How does a binder grip a surface where charged side chains lie among a few greasy ones? That is the problem posed by this DUF736 family protein, whose exposed strands and loops mix acids, bases and amides with hydrophobic patches. Covering a polar group strips away its water, a cost that a well-placed partner must repay.

The target sequence is MATTIATLTQKTDGILEGVFATIRVNAPIAIIPNASKSSEEAPDYRVIHRKTGFEIGAGWNRIARQTGEEYLSVKLEAPEIGVIFGNLAPAPGGDPSKKVILWNNPD

The starting binder, a nanobody, is QVQLVESGGGSVQAGGSLRLSCAASGNISSITSMGWFRQGPGKEREGVASILLSNNRTYYTDSVKGRFTISQDNAKNTIYLQMNSLKPEDTAMYFCAGKNLLLLGTRFNSKKGYWGRGTQVTVSS

A model of the two together, with the target as the first chain:
Amino acid sequence: MATTIATLTQKTDGILEGVFATIRVNAPIAIIPNASKSSEEAPDYRVIHRKTGFEIGAGWNRIARQTGEEYLSVKLEAPEIGVIFGNLAPAPGGDPSKKVILWNNPD
Amino acid sequence: QVQLVESGGGSVQAGGSLRLSCAASGNISSITSMGWFRQGPGKEREGVASILLSNNRTYYTDSVKGRFTISQDNAKNTIYLQMNSLKPEDTAMYFCAGKNLLLLGTRFNSKKGYWGRGTQVTVSS
Repeated sequence: MATTIATLTQKTDGILEGVFATIRVNAPIAIIPNASKSSEEAPDYRVIHRKTGFEIGAGWNRIARQTGEEYLSVKLEAPEIGVIFGNLAPAPGGDPSKKVILWNNPD
Repeated sequence: QVQLVESGGGSVQAGGSLRLSCAASGNISSITSMGWFRQGPGKEREGVASILLSNNRTYYTDSVKGRFTISQDNAKNTIYLQMNSLKPEDTAMYFCAGKNLLLLGTRFNSKKGYWGRGTQVTVSS
């Protein structure tokens, strides 16, 4: 069962804004396109703590090989949270601008 | 604001090859992926192949794996579909499509994203 760790609204300029929330942390975040991407391995997006401006993660565009479904893989890393991996997914309710980050156990 | 123009369709005998092109123009900066869909007579539109523009990751539906290859030319804002070993079942109108983050994780359908007008591919037996 995947756990929701963020709720976000996608803006028309490719930015997502919302809240990262776990039992210990409640933080306003943004996911912003990486304008300085210099290689295919570099992240496609940066994750920013909106109140401080600190970068706390990165994102990569992916395609599920079996289904062709596009998704965004997210890594969050900060002293307060350690390392957390998740995927961006549609939020329940059918609004295409509403997204969630689902935490996945790596195995 | 985004225009997609397909070319390269036509008629070919079974076993033959065709290459489709799709040129993108306009406000294309937010497009994250492009791909090819097709709709055969009396059938629903189905995805064929797609490519992530930032890193060249690709997807193919099972019926075309090993026969079709999607690629891009970043300098020309163009994607291609090389179709080899064509079968009569590949006969369809082929559409180029473009997507942005607003479509990430949504259901795949013909009404969302940017679409070209299509190019006909006819494969005779």

Every structure and outcome here comes from computation, and none from experiment. Numbering runs sequentially along each chain, with no antibody scheme. Each design changes binder residues in the template, the best design so far.

At the start, the binder's Ser33, in CDR1, hydrogen bonds to target Glu70. In CDR2, Leu52 and Tyr59 lie along the target's stretch from Asn61 to Glu70, while CDR3 reaches target Gln10, Tyr45 and Lys99.

Relative to the template, is the design with Thr32 to Arg and Leu102 to Tyr a tighter or a looser binder? Looser, by prediction. Thr32 in CDR1 grazes target Tyr45 and Glu70, while Leu102 in CDR3 packs against target Gln10 and bonds to it through the backbone. The larger replacements may crowd the interface, but no reliable pose emerges to show it.

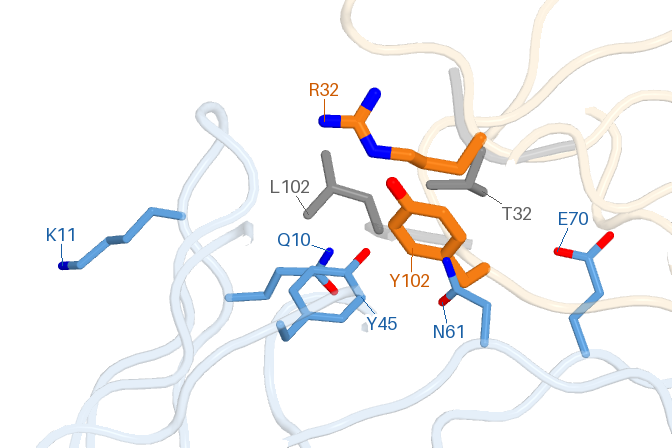
Leu102 to Tyr and Thr32 to Arg, overlaid on the template's pose near target Gln10, Tyr45 and Glu70, with old side chains gray, new ones orange and target residues blue. Here and below, any dashes link polar atoms that lie close in one sampled model; the text goes by what most predictions agree on, which may be fewer bonds.

Do Ser33 to Lys and Tyr59 to Leu make the binder hold more tightly than the template? No, predicted binding is weaker. Ser33's bond to target Glu70 and Tyr59's packing on target Ile63, Arg65, Thr67 and Gly68 give way to an uncertain pose. Lysine complements glutamate in charge but may be too long here, and leucine lacks the ring's broad face.

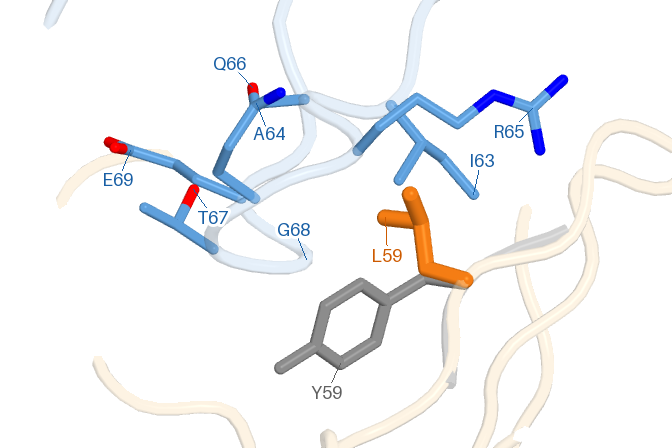
Tyr59 to Leu, overlaid on the template's pose beside target Ile63 through Glu69.

Which binds more tightly, the template or the design with Ser30 to Ile and Leu103 to Ser? The new design, by a large predicted margin. Neither original residue has a steady contact. Ile30 in CDR1 now brushes target Gly14, while Ser103 in CDR3 stays free. Binder Tyr59 gains target Gln66, and binder Leu101 loses Gly14. These small shifts hardly explain the gain, but both changes enter the template.

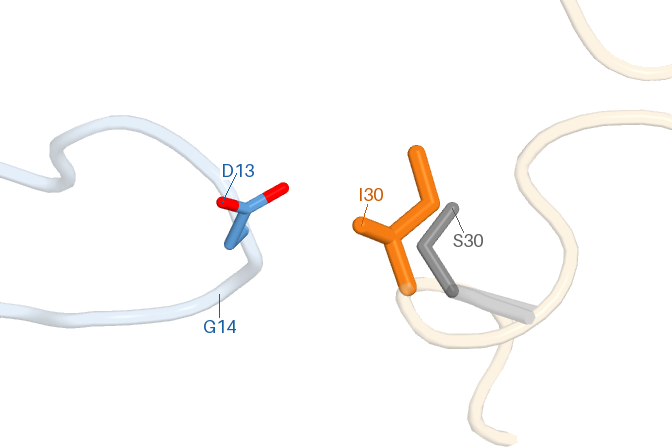
Ser30 to Ile beside target Asp13 and Gly14.

Do Ile31 to Leu and Asn100 to Thr leave binding intact? Yes, and they are predicted to improve it. Neither position, in CDR1 and CDR3 respectively, touches the target steadily before or after. Binder Leu101 regains its packing on target Gly14, so the effect may come indirectly through loop shape. Both changes are kept.

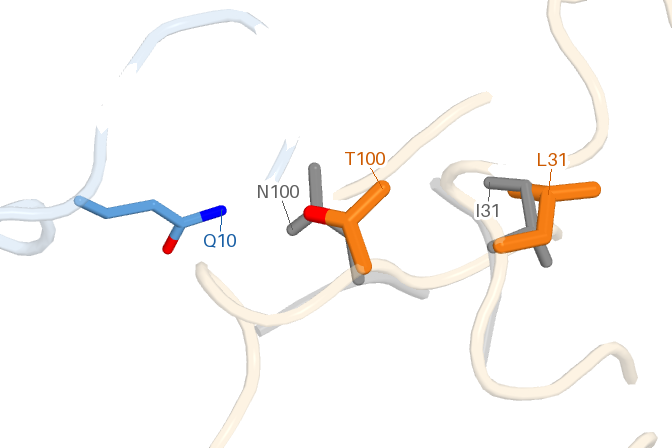
Asn100 to Thr and Ile31 to Leu near target Gln10.

Is binding tighter or looser with Ser54 to Thr and Leu102 to Gly? Looser, as modelled. Thr54 in CDR2 keeps serine's hydrogen bond to target Asp44, packs against it and adds a backbone bond to target Lys37. Gly102 trades leucine's packing on target Gln10, Pro96 and Ser97 for backbone bonds to Gln10 and Lys99. In this version of CDR3, the new bonds may not repay the lost packing.

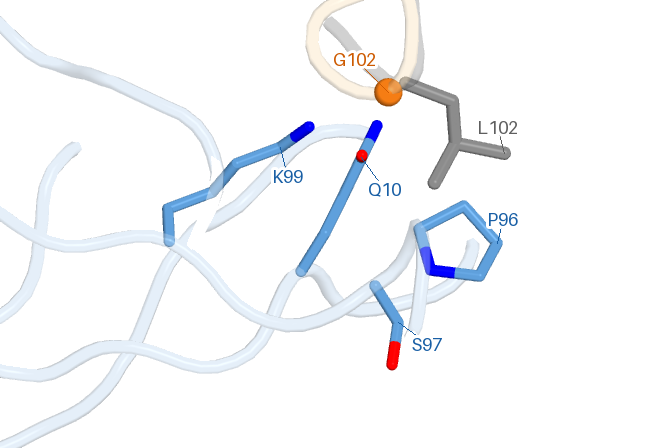
Leu102 to Gly among target Gln10, Pro96, Ser97 and Lys99.

Does the design with Tyr59 to Thr and Leu101 to Phe bind more tightly? No, it is expected to bind far more weakly. In the template, Tyr59 covers target Ile63 and the loop beyond it, and Leu101 nestles against target Gly14, Leu16 and Tyr45. The design has no dependable pose. Threonine could be too small for the first job, or phenylalanine too bulky for the second.

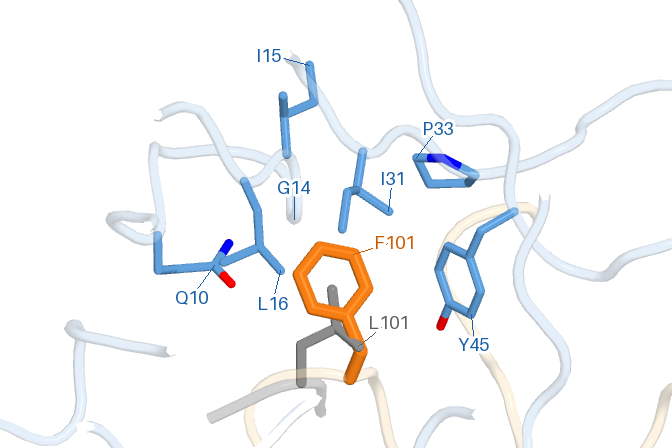
Leu101 to Phe near target Gly14, Leu16 and Tyr45.

Between the template and the design with Ser50 to Pro and Tyr59 to Phe, which binds more tightly? Neither, as the predictions look equivalent. Pro50 in CDR2 packs on target Ile63, which serine only skims. Phe59 lets go of Ile63 but still covers target Arg65 through Gly68, suggesting that the ring matters more than its hydroxyl. Binder Gly105 loses a backbone bond to target Glu70. The template stays.

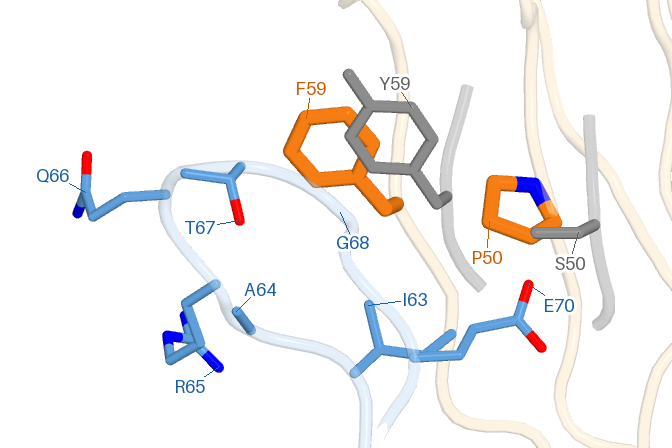
Tyr59 to Phe and Ser50 to Pro beside target Ile63 through Gly68 and Glu70.

Does binding survive Thr32 to Ser, Ser54 to Thr, Leu101 to Pro and Leu102 to Gly together? Yes, and the prediction improves. The pose shifts, bringing CDR1 residues Asn27, Ser29 and Ile30 onto target Thr12, Asp13 and Gln10, respectively. Thr54 bonds to target Lys37 and Asn61 and packs on Asp44, while Ser32 eases off Asn61. Pro101 gives up target Gly14 and Leu16 but retains Tyr45 and a backbone bond to Lys99. Gly102 lightly meets target Leu72 and Leu88 through Pro90. The binder also sheds its contact with target Glu40 and some CDR3 contacts with Glu70.

Thr54 and Gly102 alone lower predicted binding on the same template, so Ser32, Pro101 or both make the difference, perhaps by reshaping the loops. All four changes are carried forward.

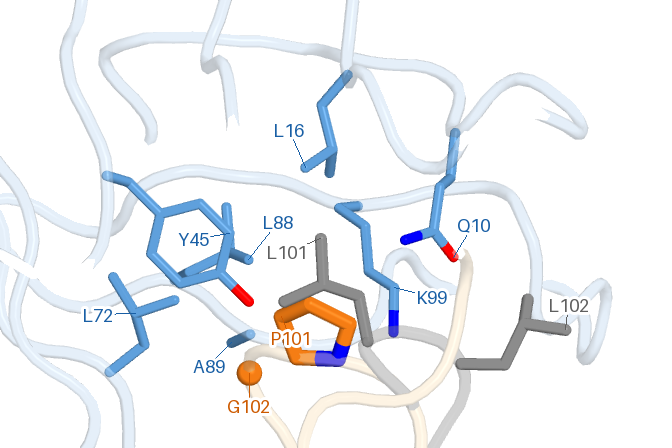
Leu101 to Pro and Leu102 to Gly near target Tyr45, Leu72, Leu88 and Lys99.

Against this new template, do Leu52 to Ile and Gly105 to Leu tighten or loosen binding? They loosen it in the prediction. Ile52 meets the same target residues as leucine: Asn61, Arg62, Ile63 and Glu70. Leu105 in CDR3 loses glycine's faint touch on target Glu69, which binder Leu104 picks up, and binder Tyr59 slips off target Arg65. Altered branching or lost glycine flexibility could be responsible.

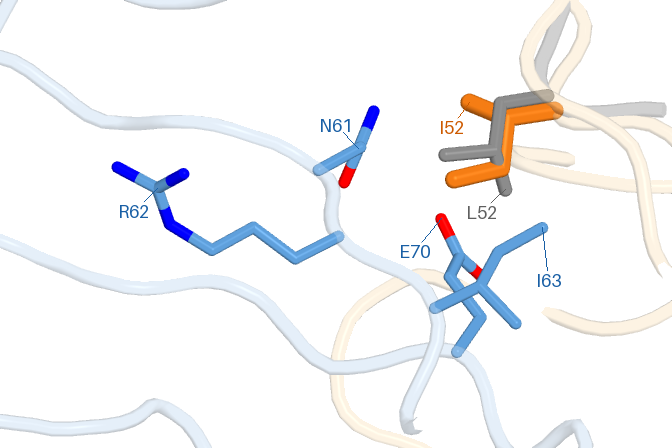
Leu52 to Ile against target Asn61, Arg62, Ile63 and Glu70.

Is the grip any tighter with Arg57 to Lys and Leu104 to Gly? No, computed binding is essentially unchanged. Either base at CDR2 position 57 only grazes target Ile63. Leu104 skims target Glu70 and Pro90, and glycine still skims Glu70. Both side chains seem peripheral in this pose, and the template stands.

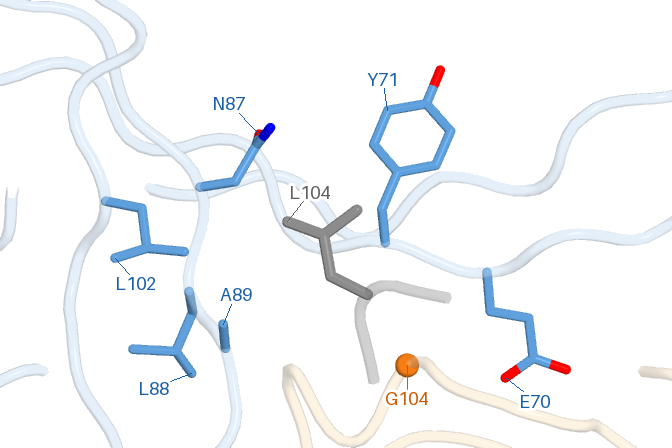
Leu104 to Gly near target Glu70, Tyr71 and Leu88.

Which holds more tightly, the template or the design with Thr54 to His, Tyr59 to Met, Thr100 to Ile and Arg107 to Ala? The template, by a wide computed margin. Arg107 in CDR3 has no steady partner, but the other changes remove Thr54's hydroxyl, Tyr59's ring and the hydroxyl of Thr100, a residue now bonded to target Lys99. With no trustworthy pose, the loss cannot be apportioned.

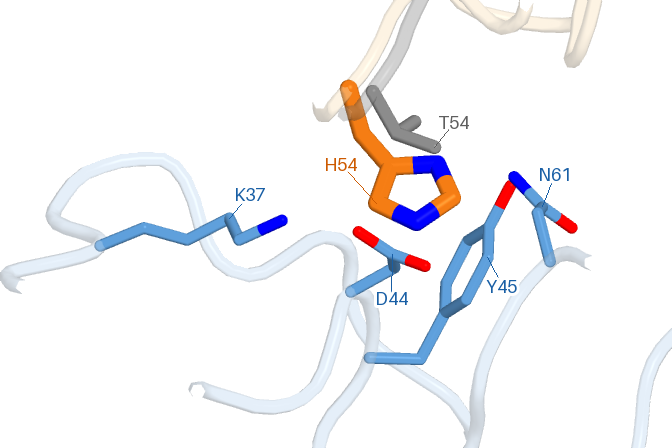
Thr54 to His, overlaid on the template's pose near target Lys37, Asp44, Tyr45 and Asn61.

Is binding preserved with Ser29 to Arg, Leu52 to Tyr, Thr54 to Ile and Gly105 to Leu? No, it is predicted to suffer. Arg29 packs on target Asp13 as serine does, without a salt bridge. Tyr52 keeps most of leucine's packing and bonds to the backbone of target Arg62, while Leu105 again lacks a steady contact. Ile54 swaps threonine's hydrogen bonds for packing on target Pro33 and Tyr45. New bonds form from binder Ser50 and Ser103, but binder Asn55 loses target Asn61, and Tyr59 loses target Arg65 and Thr67. The disturbed CDR2 contacts plausibly outweigh the gains.

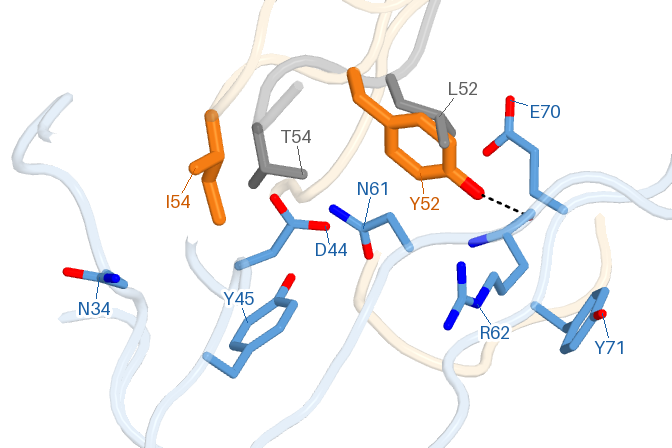
Leu52 to Tyr and Thr54 to Ile near target Asp44, Tyr45, Asn61 and Arg62.

Is the design with Ile30 to Ser, Thr54 to Ser, Lys99 to Arg and Ser103 to Asn tighter or looser than the template? Much looser, by prediction. The pose moves, and CDR1 releases target Gln10, Thr12 and Asp13. Ser54 bonds to target Asp44 but loses Lys37 and Asn61, and Asn103 has no steady partner. Binder Arg99 turns lysine's faint contact with target Glu70 into a salt bridge, which apparently cannot offset these losses.

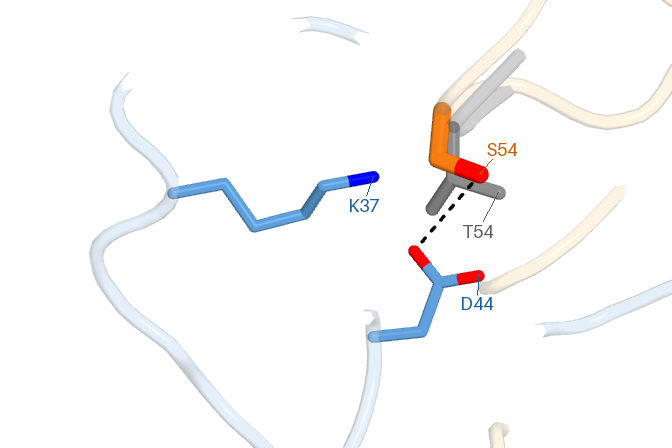
Thr54 to Ser near target Lys37 and Asp44, with the old binder overlaid on the new pose.

Do Arg57 to Trp and Gly102 to Met give tighter binding? No, the modelled binding is far weaker. Both positions touch the target only lightly in the template, at Ile63 and around Leu88 respectively, yet the design finds no convincing pose. Light contact need not mean spare room, and the reshaped CDR3 may depend on glycine.

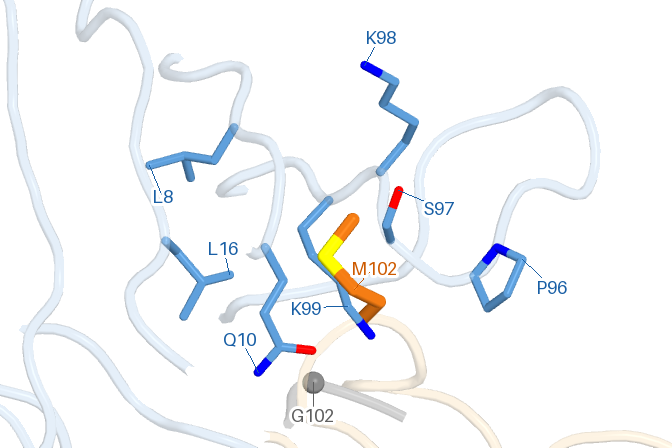
Gly102 to Met, overlaid on the template's pose near target Gln10, Leu16 and Pro96 through Lys99.

Which is the tighter binder, the template or the design with Ser33 to Asp and Thr54 to Val? The template is predicted to be much tighter. The pose becomes uncertain, so only chemistry offers clues. Aspartate would put a negative charge where serine bonds to target Glu70, and valine mimics threonine's shape without a hydroxyl to offer target Asn61.

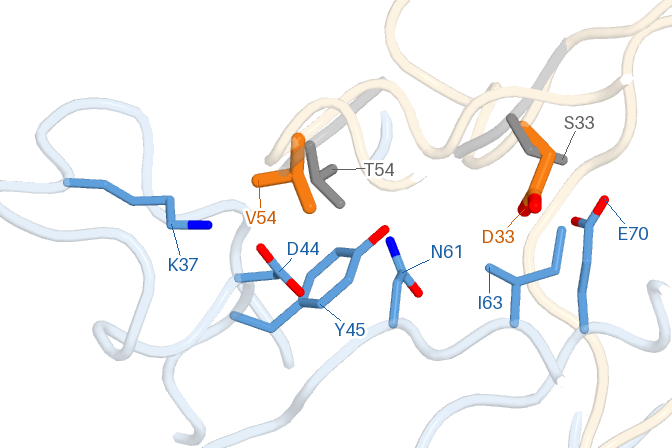
Thr54 to Val and Ser33 to Asp, overlaid on the template's pose near target Asp44, Asn61 and Glu70.

Do Thr54 to Tyr, Asn55 to Tyr, Leu104 to Met and Arg107 to Lys leave binding intact? No, predicted binding drops sharply. Tyr54 has none of threonine's steady contacts. Tyr55 reaches target Asn34, Lys37 and Asp44 but gives up asparagine's bond to the backbone of Asn61, and binder Leu52 loses target Arg62 and Glu70. Met104 remains marginal and Lys107 free. The adjacent rings probably fit poorly in this compact polar site.

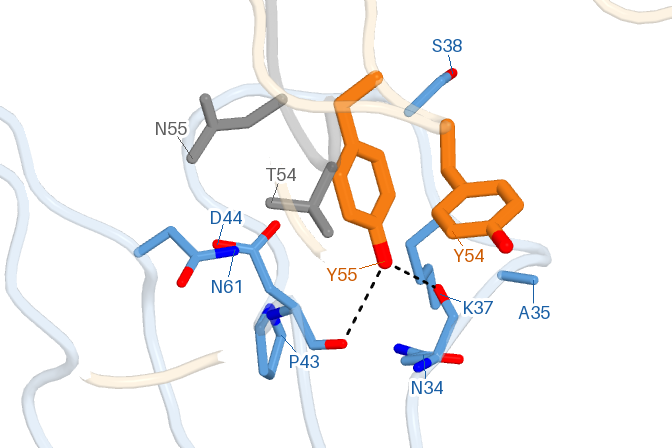
Asn55 to Tyr and Thr54 to Tyr near target Asn34, Lys37, Asp44 and Asn61.

Do Ser29 to Asn and Ser103 to Lys make a tighter or a looser binder? Neither, since predicted affinity is about level with the template's. Asn29 rests on target Asp13 just as serine does. Lys103 exchanges a faint touch on target Glu70 for packing on Tyr71 and a backbone bond to Leu88. The extra contacts bring no clear benefit, and neither change is kept.

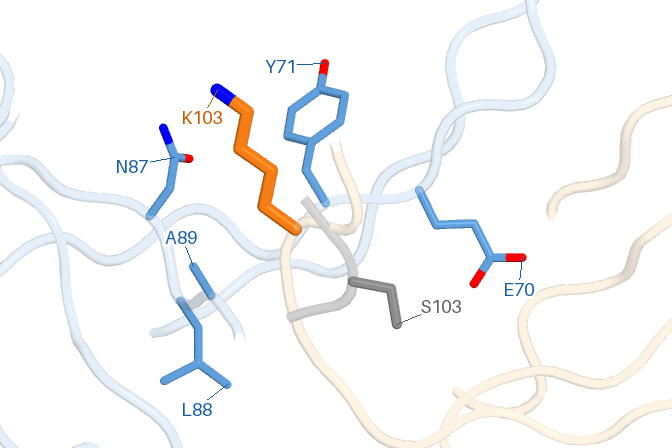
Ser103 to Lys near target Glu70, Tyr71 and Leu88.

Does the design with Ser33 to Arg, Ser50 to Lys, Leu52 to Gln and Leu104 to Arg bind more tightly? No, it is computed to be far weaker. All four original residues touch target Glu70, at least lightly, but surrounding that acid with long polar side chains yields no credible pose. Crowding, repulsion among the added bases and loss of Leu52's hydrophobic packing could all contribute.

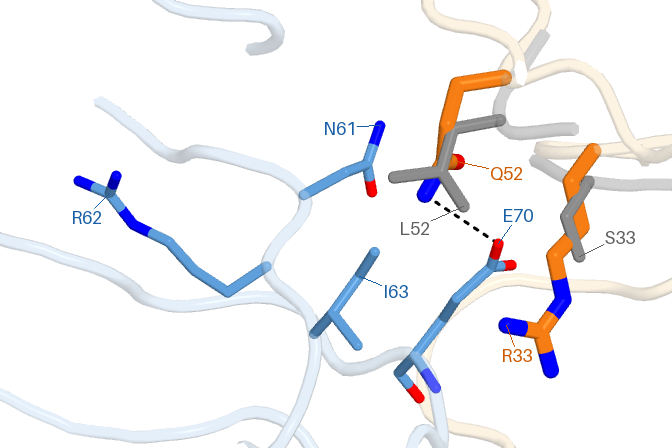
Leu52 to Gln and Ser33 to Arg near target Asn61, Arg62, Ile63 and Glu70.

The best design overall carries Ser30 to Ile, Ile31 to Leu, Thr32 to Ser, Ser54 to Thr, Asn100 to Thr, Leu101 to Pro, Leu102 to Gly and Leu103 to Ser. It is predicted to bind far better than the starting nanobody, with a confidently modelled interface.

Its sequence is QVQLVESGGGSVQAGGSLRLSCAASGNISILSSMGWFRQGPGKEREGVASILLTNNRTYYTDSVKGRFTISQDNAKNTIYLQMNSLKPEDTAMYFCAGKTPGSLGTRFNSKKGYWGRGTQVTVSS

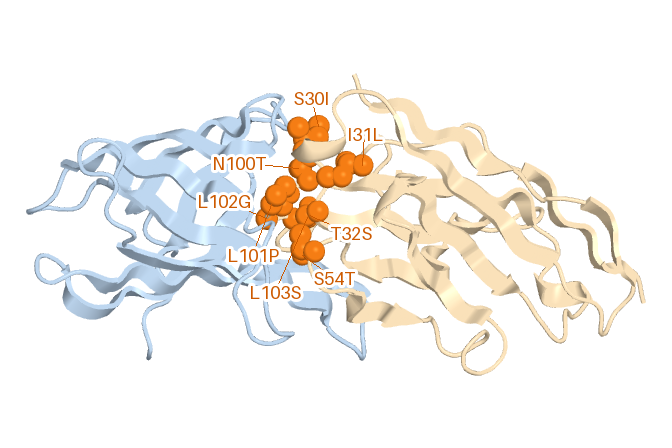
The final complex, with the target pale blue, the binder pale orange and side chains that differ from the start as orange spheres.

What, then, does this target want? Because the changes come in groups, each preference is an inference. In CDR1, the predictions favor Ile30 against target Gln10 and Thr12, and a small hydroxyl at 33 for target Glu70. In CDR2, they favor Leu52 across target Asn61 to Ile63, compact polar Thr54 and Asn55 by target Asp44 and Asn61, and an aromatic ring at 59 over the target's Arg65 loop. In CDR3, they favor Thr100 and Pro101 meeting target Lys99, with the proline on Tyr45 and glycine following it. Binder positions 29, 57, 103 and 104 tolerate some variation.

The predictions disfavor designs with a charge at binder position 33, a bulky or purely hydrophobic residue at 54, no ring at 59, or leucine at 105. Above all, they favor close fit and well-placed neutral hydrogen bonds over long bases added to match the target's acids.